# Fitting a nanobody to a bacterial Rieske domain protein

The starting design is a nanobody that lies against loops and strands of its target, a bacterial Rieske domain-containing protein, using its framework and all three CDR loops.

Target sequence: MKWIKVADGEIPKTDGIRKIKIGGKHVCIIRHGDKLHATSVRCPHAGADLSGGWCEEERLICPYHRHAFSLETGRGDPGQGDYITVYPLEERAGEWFIGMKESWLGSLFKT

Starting binder sequence: DVQLVESGGGLVQPGGSLRLSCAASESTFTDDSNAWYRQGPGEQRELVAVIFELGKTHYADSVKGRFTISRDNAKNMVYLLMSNLRPEDTAVYYCNRAGLDPWGQGTQVTVSS

Predicted starting complex, target first:
Amino acid sequence: MKWIKVADGEIPKTDGIRKIKIGGKHVCIIRHGDKLHATSVRCPHAGADLSGGWCEEERLICPYHRHAFSLETGRGDPGQGDYITVYPLEERAGEWFIGMKESWLGSLFKT
Amino acid sequence: DVQLVESGGGLVQPGGSLRLSCAASESTFTDDSNAWYRQGPGEQRELVAVIFELGKTHYADSVKGRFTISRDNAKNMVYLLMSNLRPEDTAVYYCNRAGLDPWGQGTQVTVSS
Repeated sequence: MKWIKVADGEIPKTDGIRKIKIGGKHVCIIRHGDKLHATSVRCPHAGADLSGGWCEEERLICPYHRHAFSLETGRGDPGQGDYITVYPLEERAGEWFIGMKESWLGSLFKT
Repeated sequence: DVQLVESGGGLVQPGGSLRLSCAASESTFTDDSNAWYRQGPGEQRELVAVIFELGKTHYADSVKGRFTISRDNAKNMVYLLMSNLRPEDTAVYYCNRAGLDPWGQGTQVTVSS
């Protein structure tokens, strides 16, 4: 597990979804209430960009067909049979770090 | 090869109204979900409104009660009626298939006294 600092300007200050590039990947950084979350960007149903969605009831909502995913676990709602990746976030002395497995990083060198 | 053309933007005073239009080259564009997004200076593109296949809608909190998304499936057109406009609504507005490629050039809306 590698921990990478998320730049302060890339952390949402109010509820919302921000798409960033970090660790060689695009990631959603999400503020929903008092909590921050980090997820993968592509909805597994049709490939829609989840950063263009919204959150409700601790779920990230895909704007295309309303597929919903737990902000805590990334699991799709009952009946969907799908999931998204949730990346761990840690606050360290007022700064935020995202945890990324080395296997997630290595996939970017393929052509 | 889908082309999207946004129009209806312009310069308007605070409290004013505009109606944005979106034309698409593909006849199936309005068969599913359509959305309006906007991008202000130095900002990321953000959701404004979405209309789903059966007509249910969702709006960003910042525009609820002021903006209305609609469409005409027969004409393959999507609309955004904007009323009671504020300076913070200044942005380039885009229509889209709810987060799927492609994107058009957008239409500039500027709200200034």

Numbering is sequential along each chain. CDR1 meets target Y64 and H65, CDR2 covers target W54 and R66, and CDR3 rests on target A48, D49, P63 and Y64. The framework reaches target R18, K19, G52 and W54.

Every structure here is modeled, and every binding outcome is a prediction drawn from those models. Each variant makes replacements in the baseline, the best binder so far, and is compared with it.

## The CDR loops around target Y64 and W54

Q: What happens with S33→P in CDR1 and L100→I in CDR3?

A: Predicted affinity decreases, so the baseline stays. Binder S33 hydrogen-bonds to the backbone of target Y64, and binder L100 lies against target A48 and Y64. The variant cannot be placed reliably, so its new contacts are unknown.

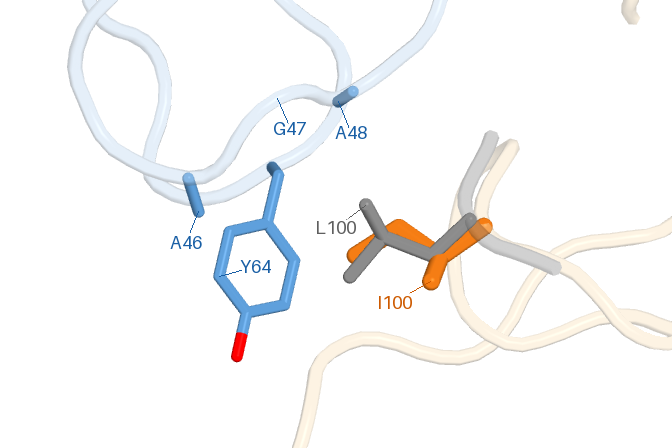
L100→I beside target A48 and Y64, with the old side chain gray, the new one orange and target residues blue. Only one of the repeated predictions is pictured each time, with dashes for its possible hydrogen bonds; some don't hold up in repeat predictions, and the text doesn't count them.

Q: How does S33→N fare alongside F52→Y in CDR2?

A: The pair is predicted to diminish binding and is dropped. Binder F52 sits against target W54 and R66. Tyrosine adds a hydroxyl to that ring, and asparagine is bulkier than serine, but no dependable model shows how either fits.

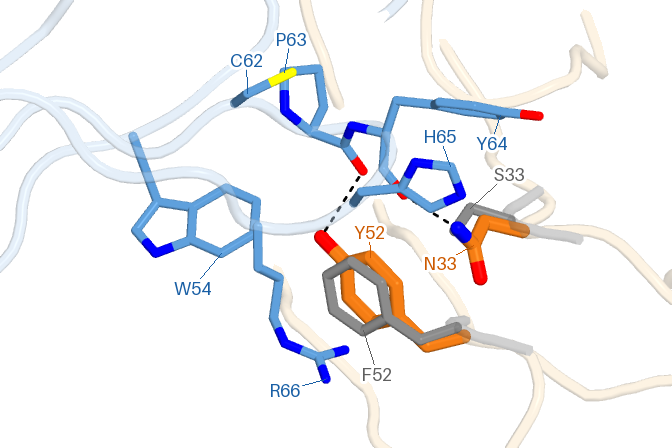
F52→Y and S33→N near target W54, P63, Y64 and R66.

Q: What about V50→T in CDR2 with R97→Y in CDR3?

A: This is predicted to be damaging, and neither is kept. Binder V50 touches target W54, while binder R97 only grazes target Y64. The new arrangement is uncertain, though polar threonine may suit the tryptophan ring less than valine does.

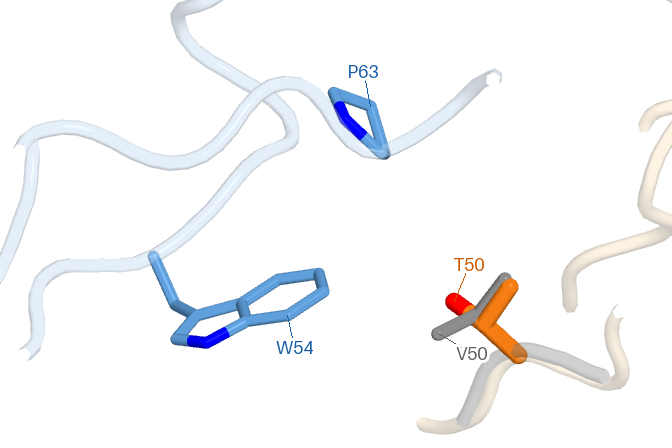
V50→T overlaid on the baseline pose, near target W54 and P63.

Q: What do G99→W and L100→F do in CDR3?

A: They lower predicted affinity, leaving the baseline unchanged. Binder G99 forms a backbone-to-backbone hydrogen bond with target D49. Two large rings might crowd this close approach, although the variant has no clear placement to confirm it.

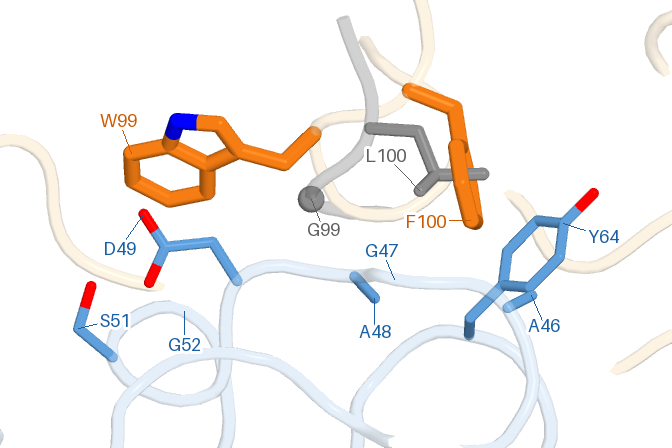
G99→W and L100→F beside target A48, D49 and Y64.

Q: What follows from pairing S33→P with F52→Y?

A: Predicted affinity increases greatly, and this becomes the baseline. Binder P33 gives up serine's hydrogen bond but nestles against target Y64 and H65. Binder Y52 keeps contact with target R66, trades target W54 for P63, and hydrogen-bonds to the P63 backbone. Binder D32 loses its bond to target H65.

Both replacements appeared earlier in losing variants, so their partners matter. Perhaps proline stiffens CDR1 while the tyrosine hydroxyl anchors CDR2, but neither earns the credit alone.

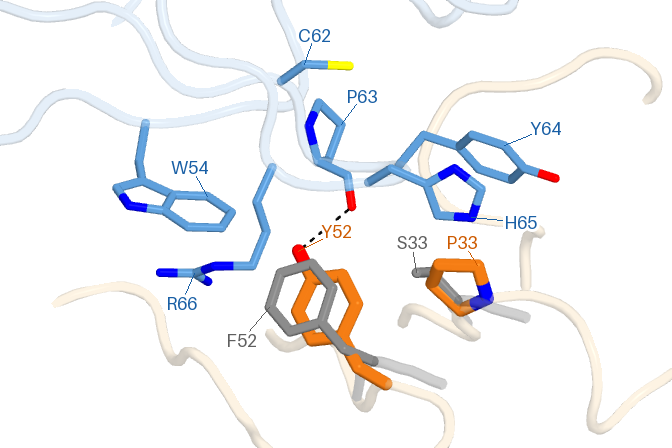
F52→Y and S33→P among target P63, Y64, H65 and R66.

## CDR3 and its neighbors, along target D49 and P63

Q: How does the design respond to Y52→N with G99→M?

A: Predicted binding falls sharply, and both are discarded. The complex becomes too uncertain to read. Asparagine is plausibly too short to reproduce both the bond from binder Y52 to target P63 and the ring's contact with target R66.

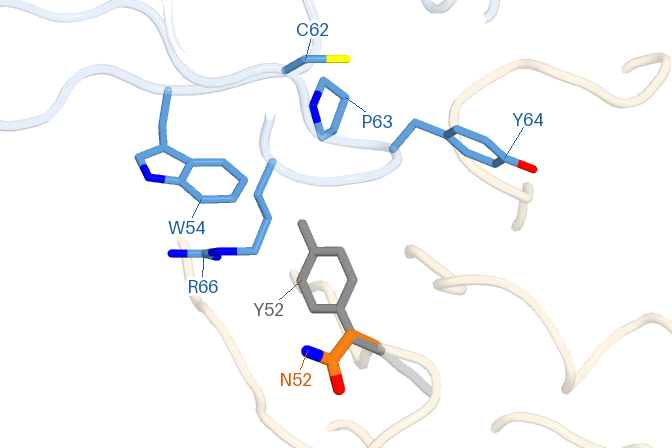
Y52→N overlaid on the baseline pose, near target P63 and R66.

Q: What is the effect of A98→D and L100→H in CDR3?

A: They are predicted to be very damaging, so the baseline holds. Binder A98 and L100 present nonpolar surfaces to target A48, P63 and Y64. Burying charged or polar groups there could be costly, though the variant yields no trustworthy contacts.

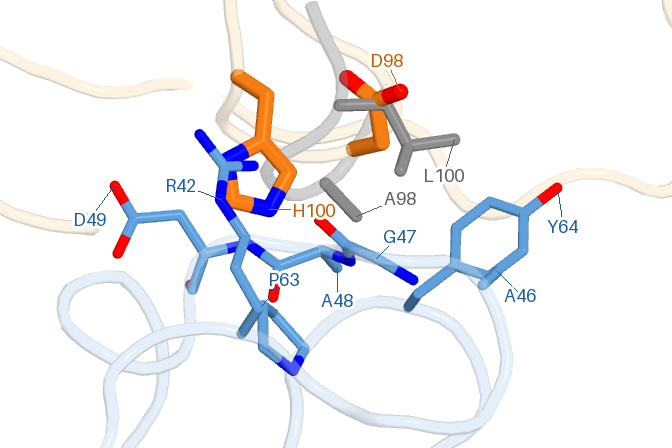
A98→D and L100→H overlaid on the baseline pose, near target A48, P63 and Y64.

Q: What if H58→F in CDR2 joins G99→N and L100→S?

A: Predicted affinity decreases steeply, and none carries forward. Binder H58 leans on target W54, but the model leaves the variant's position unresolved. Serine would offer target A48 and Y64 much less nonpolar surface than leucine, one possible cause among several.

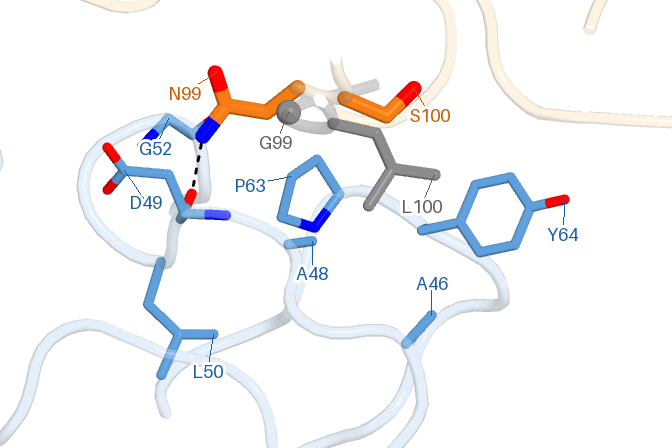
G99→N and L100→S beside target A48, D49 and Y64.

Q: How do G99→T and L100→I compare with the baseline?

A: They are predicted to boost binding, and both are adopted. Binder T99 hydrogen-bonds to the backbone of target D49 and adds packing against that residue, while binder I100 preserves the contacts with target A48 and Y64. Elsewhere, binder Q44 picks up packing with target R18, and binder P33 loses touch with target H65. Both new side chains branch near the backbone, which may steady the loop.

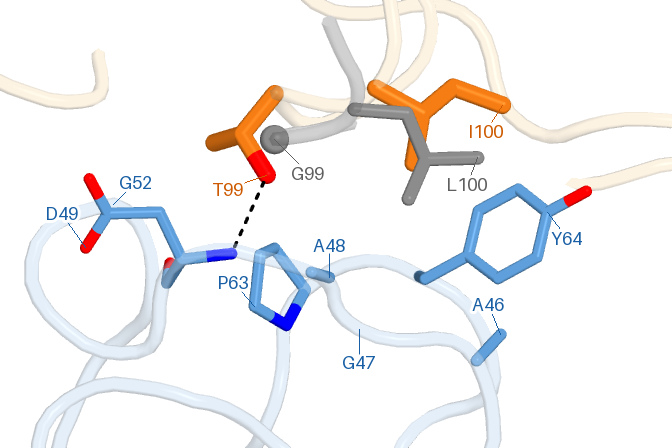
G99→T and L100→I beside target A48, D49 and Y64.

## CDR2 facing target R66

Q: What comes of K56→Y in CDR2, with R97→K and D101→G in CDR3?

A: The trio is predicted to be advantageous and forms the new baseline. Binder K56 holds a positive charge close to target R66, whereas Y56 keeps the contact without that charge. Binder K97, like the arginine, only brushes target Y64, and position 101 has no lasting contact either way. Relief of repulsion is a reasonable inference, but the three effects are not separated.

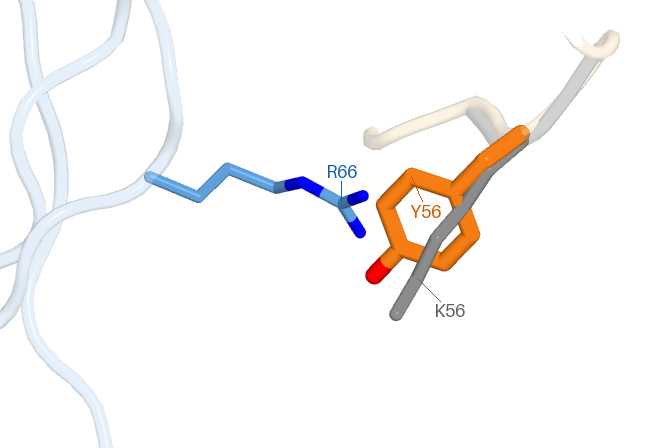
K56→Y next to target R66.

Q: Where do V50→D, Y52→L and Y56→F, all in CDR2, lead?

A: To far lower predicted affinity, so the baseline stands. No convincing complex emerges. Aspartate would put a charge against target W54, and leucine has no hydroxyl to bond with the backbone of target P63. Either could contribute.

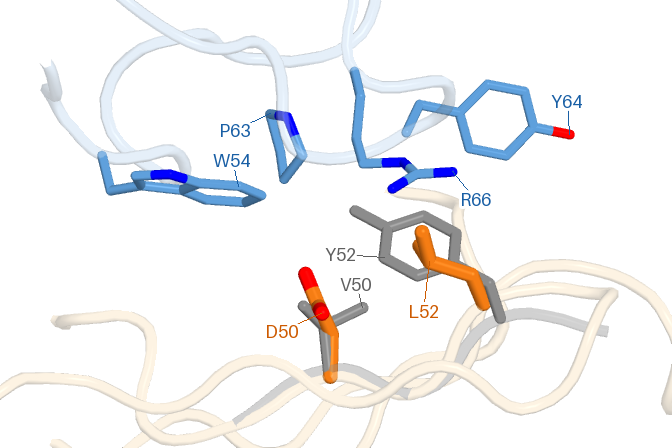
Y52→L and V50→D overlaid on the baseline pose, near target W54, P63 and R66.

Q: How does D32→E in CDR1 work with Y56→G?

A: It is predicted to diminish binding greatly, and the pair is set aside. Binder E32 keeps the hydrogen bond to target Y64 but loses the packing, and binder G56 lets go of target R66. Binder P33 now touches target H65, binder E53 hydrogen-bonds to it, and the backbone of binder T57 bonds to target R66. These gains apparently fail to repay the lost packing.

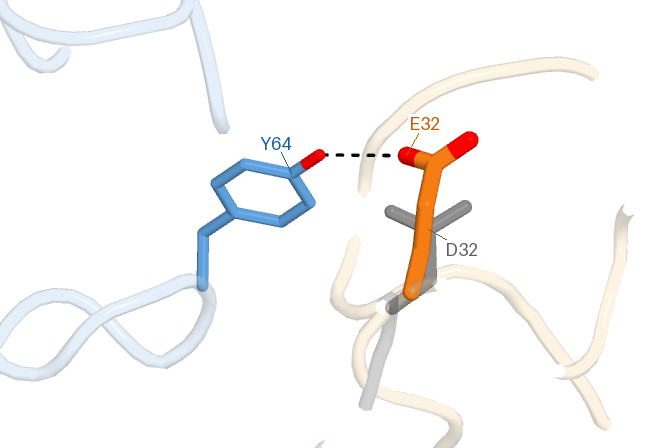
D32→E next to target Y64.

## Across the interface, from target D49 to R66

Q: What results from P33→G, Y56→R and T99→G?

A: A large drop in predicted affinity leaves the baseline in place. The variant has no settled orientation. Glycines would remove side chains that touch target Y64 and D49 and may loosen both loops, while arginine would return positive charge beside target R66.

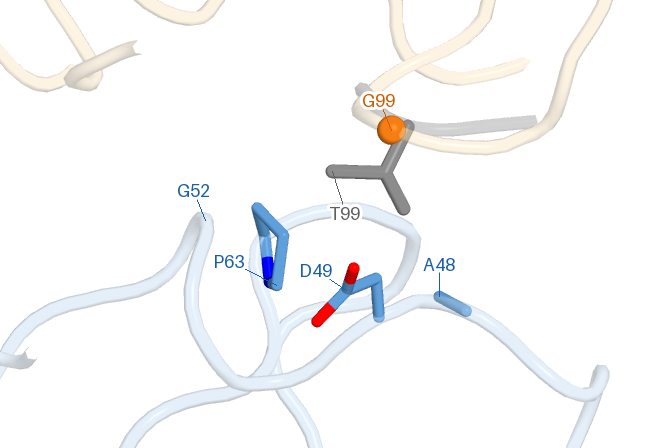
T99→G near target A48 and D49.

Q: And H58→V together with T99→R?

A: These are predicted to be strongly damaging and are not retained. Valine would remove the ring lying against target W54. Arginine might seem a natural partner for acidic target D49, but no reliable structure supports a salt bridge, and the cause of the loss stays open.

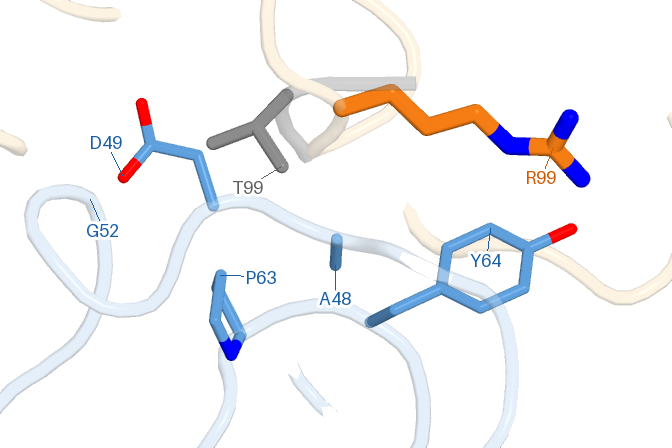
T99→R overlaid on the baseline pose, near target A48 and D49.

Q: What do P33→L, Y52→Q and A98→D bring, one in each CDR?

A: Predicted binding is much weaker, and all are dropped. The original side chains gather around target P63 and Y64, and the new ones cannot be located with confidence. As with the earlier A98→D variant, buried charge is a suspect, but so is losing the tyrosine ring.

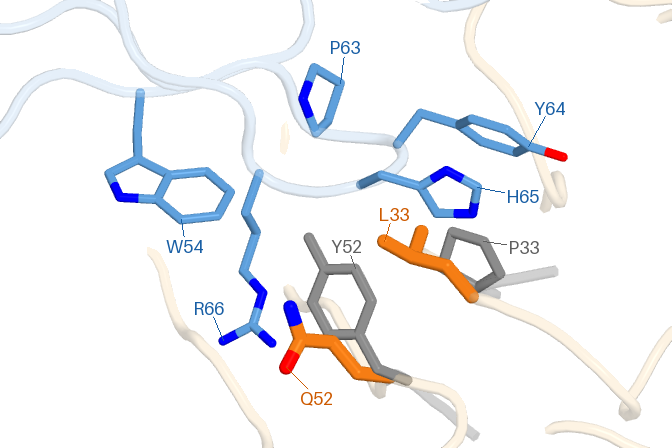
Y52→Q and P33→L overlaid on the baseline pose, near target P63, Y64 and R66.

Q: How do V50→I, Y56→F and T99→S perform?

A: Predicted affinity decreases greatly, so the baseline remains. Binder I50 touches target P63 instead of W54, and binder F56 scarcely reaches target R66. Binder S99 still rests against target D49, now bonding backbone to backbone. Although each replacement is conservative, together they seem to weaken the fit at target W54 and R66.

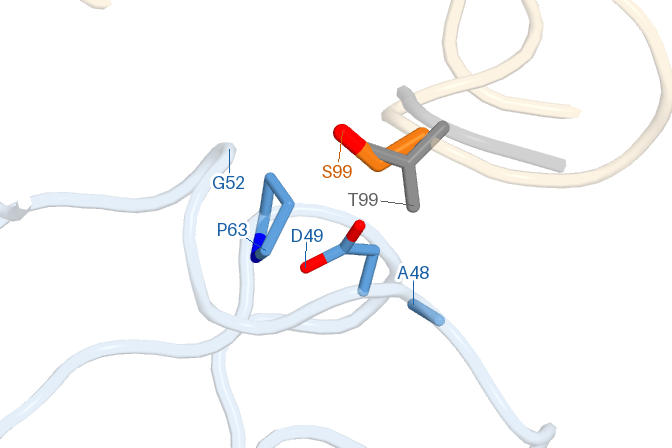
T99→S near target A48 and D49.

## The whole interface

The best design carries S33→P, F52→Y, K56→Y, R97→K, G99→T, L100→I and D101→G. Its predicted affinity is far above that of the start, and its interface is modeled with confidence.

Final binder sequence: DVQLVESGGGLVQPGGSLRLSCAASESTFTDDPNAWYRQGPGEQRELVAVIYELGYTHYADSVKGRFTISRDNAKNMVYLLMSNLRPEDTAVYYCNKATIGPWGQGTQVTVSS

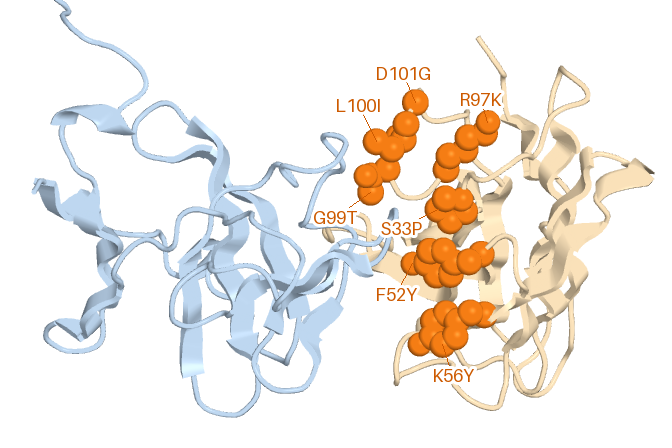
The final complex, with the target pale blue, the binder pale orange and side chains that differ from the start as orange spheres.

The predictions favor a close fit around target Y64, supplied by hydrogen-bonding D32 and nonpolar P33, A98 and I100 on the binder. They favor tyrosine at binder position 52, bonding to the backbone of target P63, another at 56 against target R66, and compact threonine at 99 against target D49. Binder L47, V50 and H58 cover target W54, while binder Y37 and Q44, never varied, bond to the backbones of target G52 and K19 respectively.

The predictions lean against positive charge beside target R66, polar replacements at binder positions 50, 98 and 100, and bulky side chains at 99. Every variant combines replacements, so these preferences are inferred from combinations, and a side chain that loses with one partner can still win with another.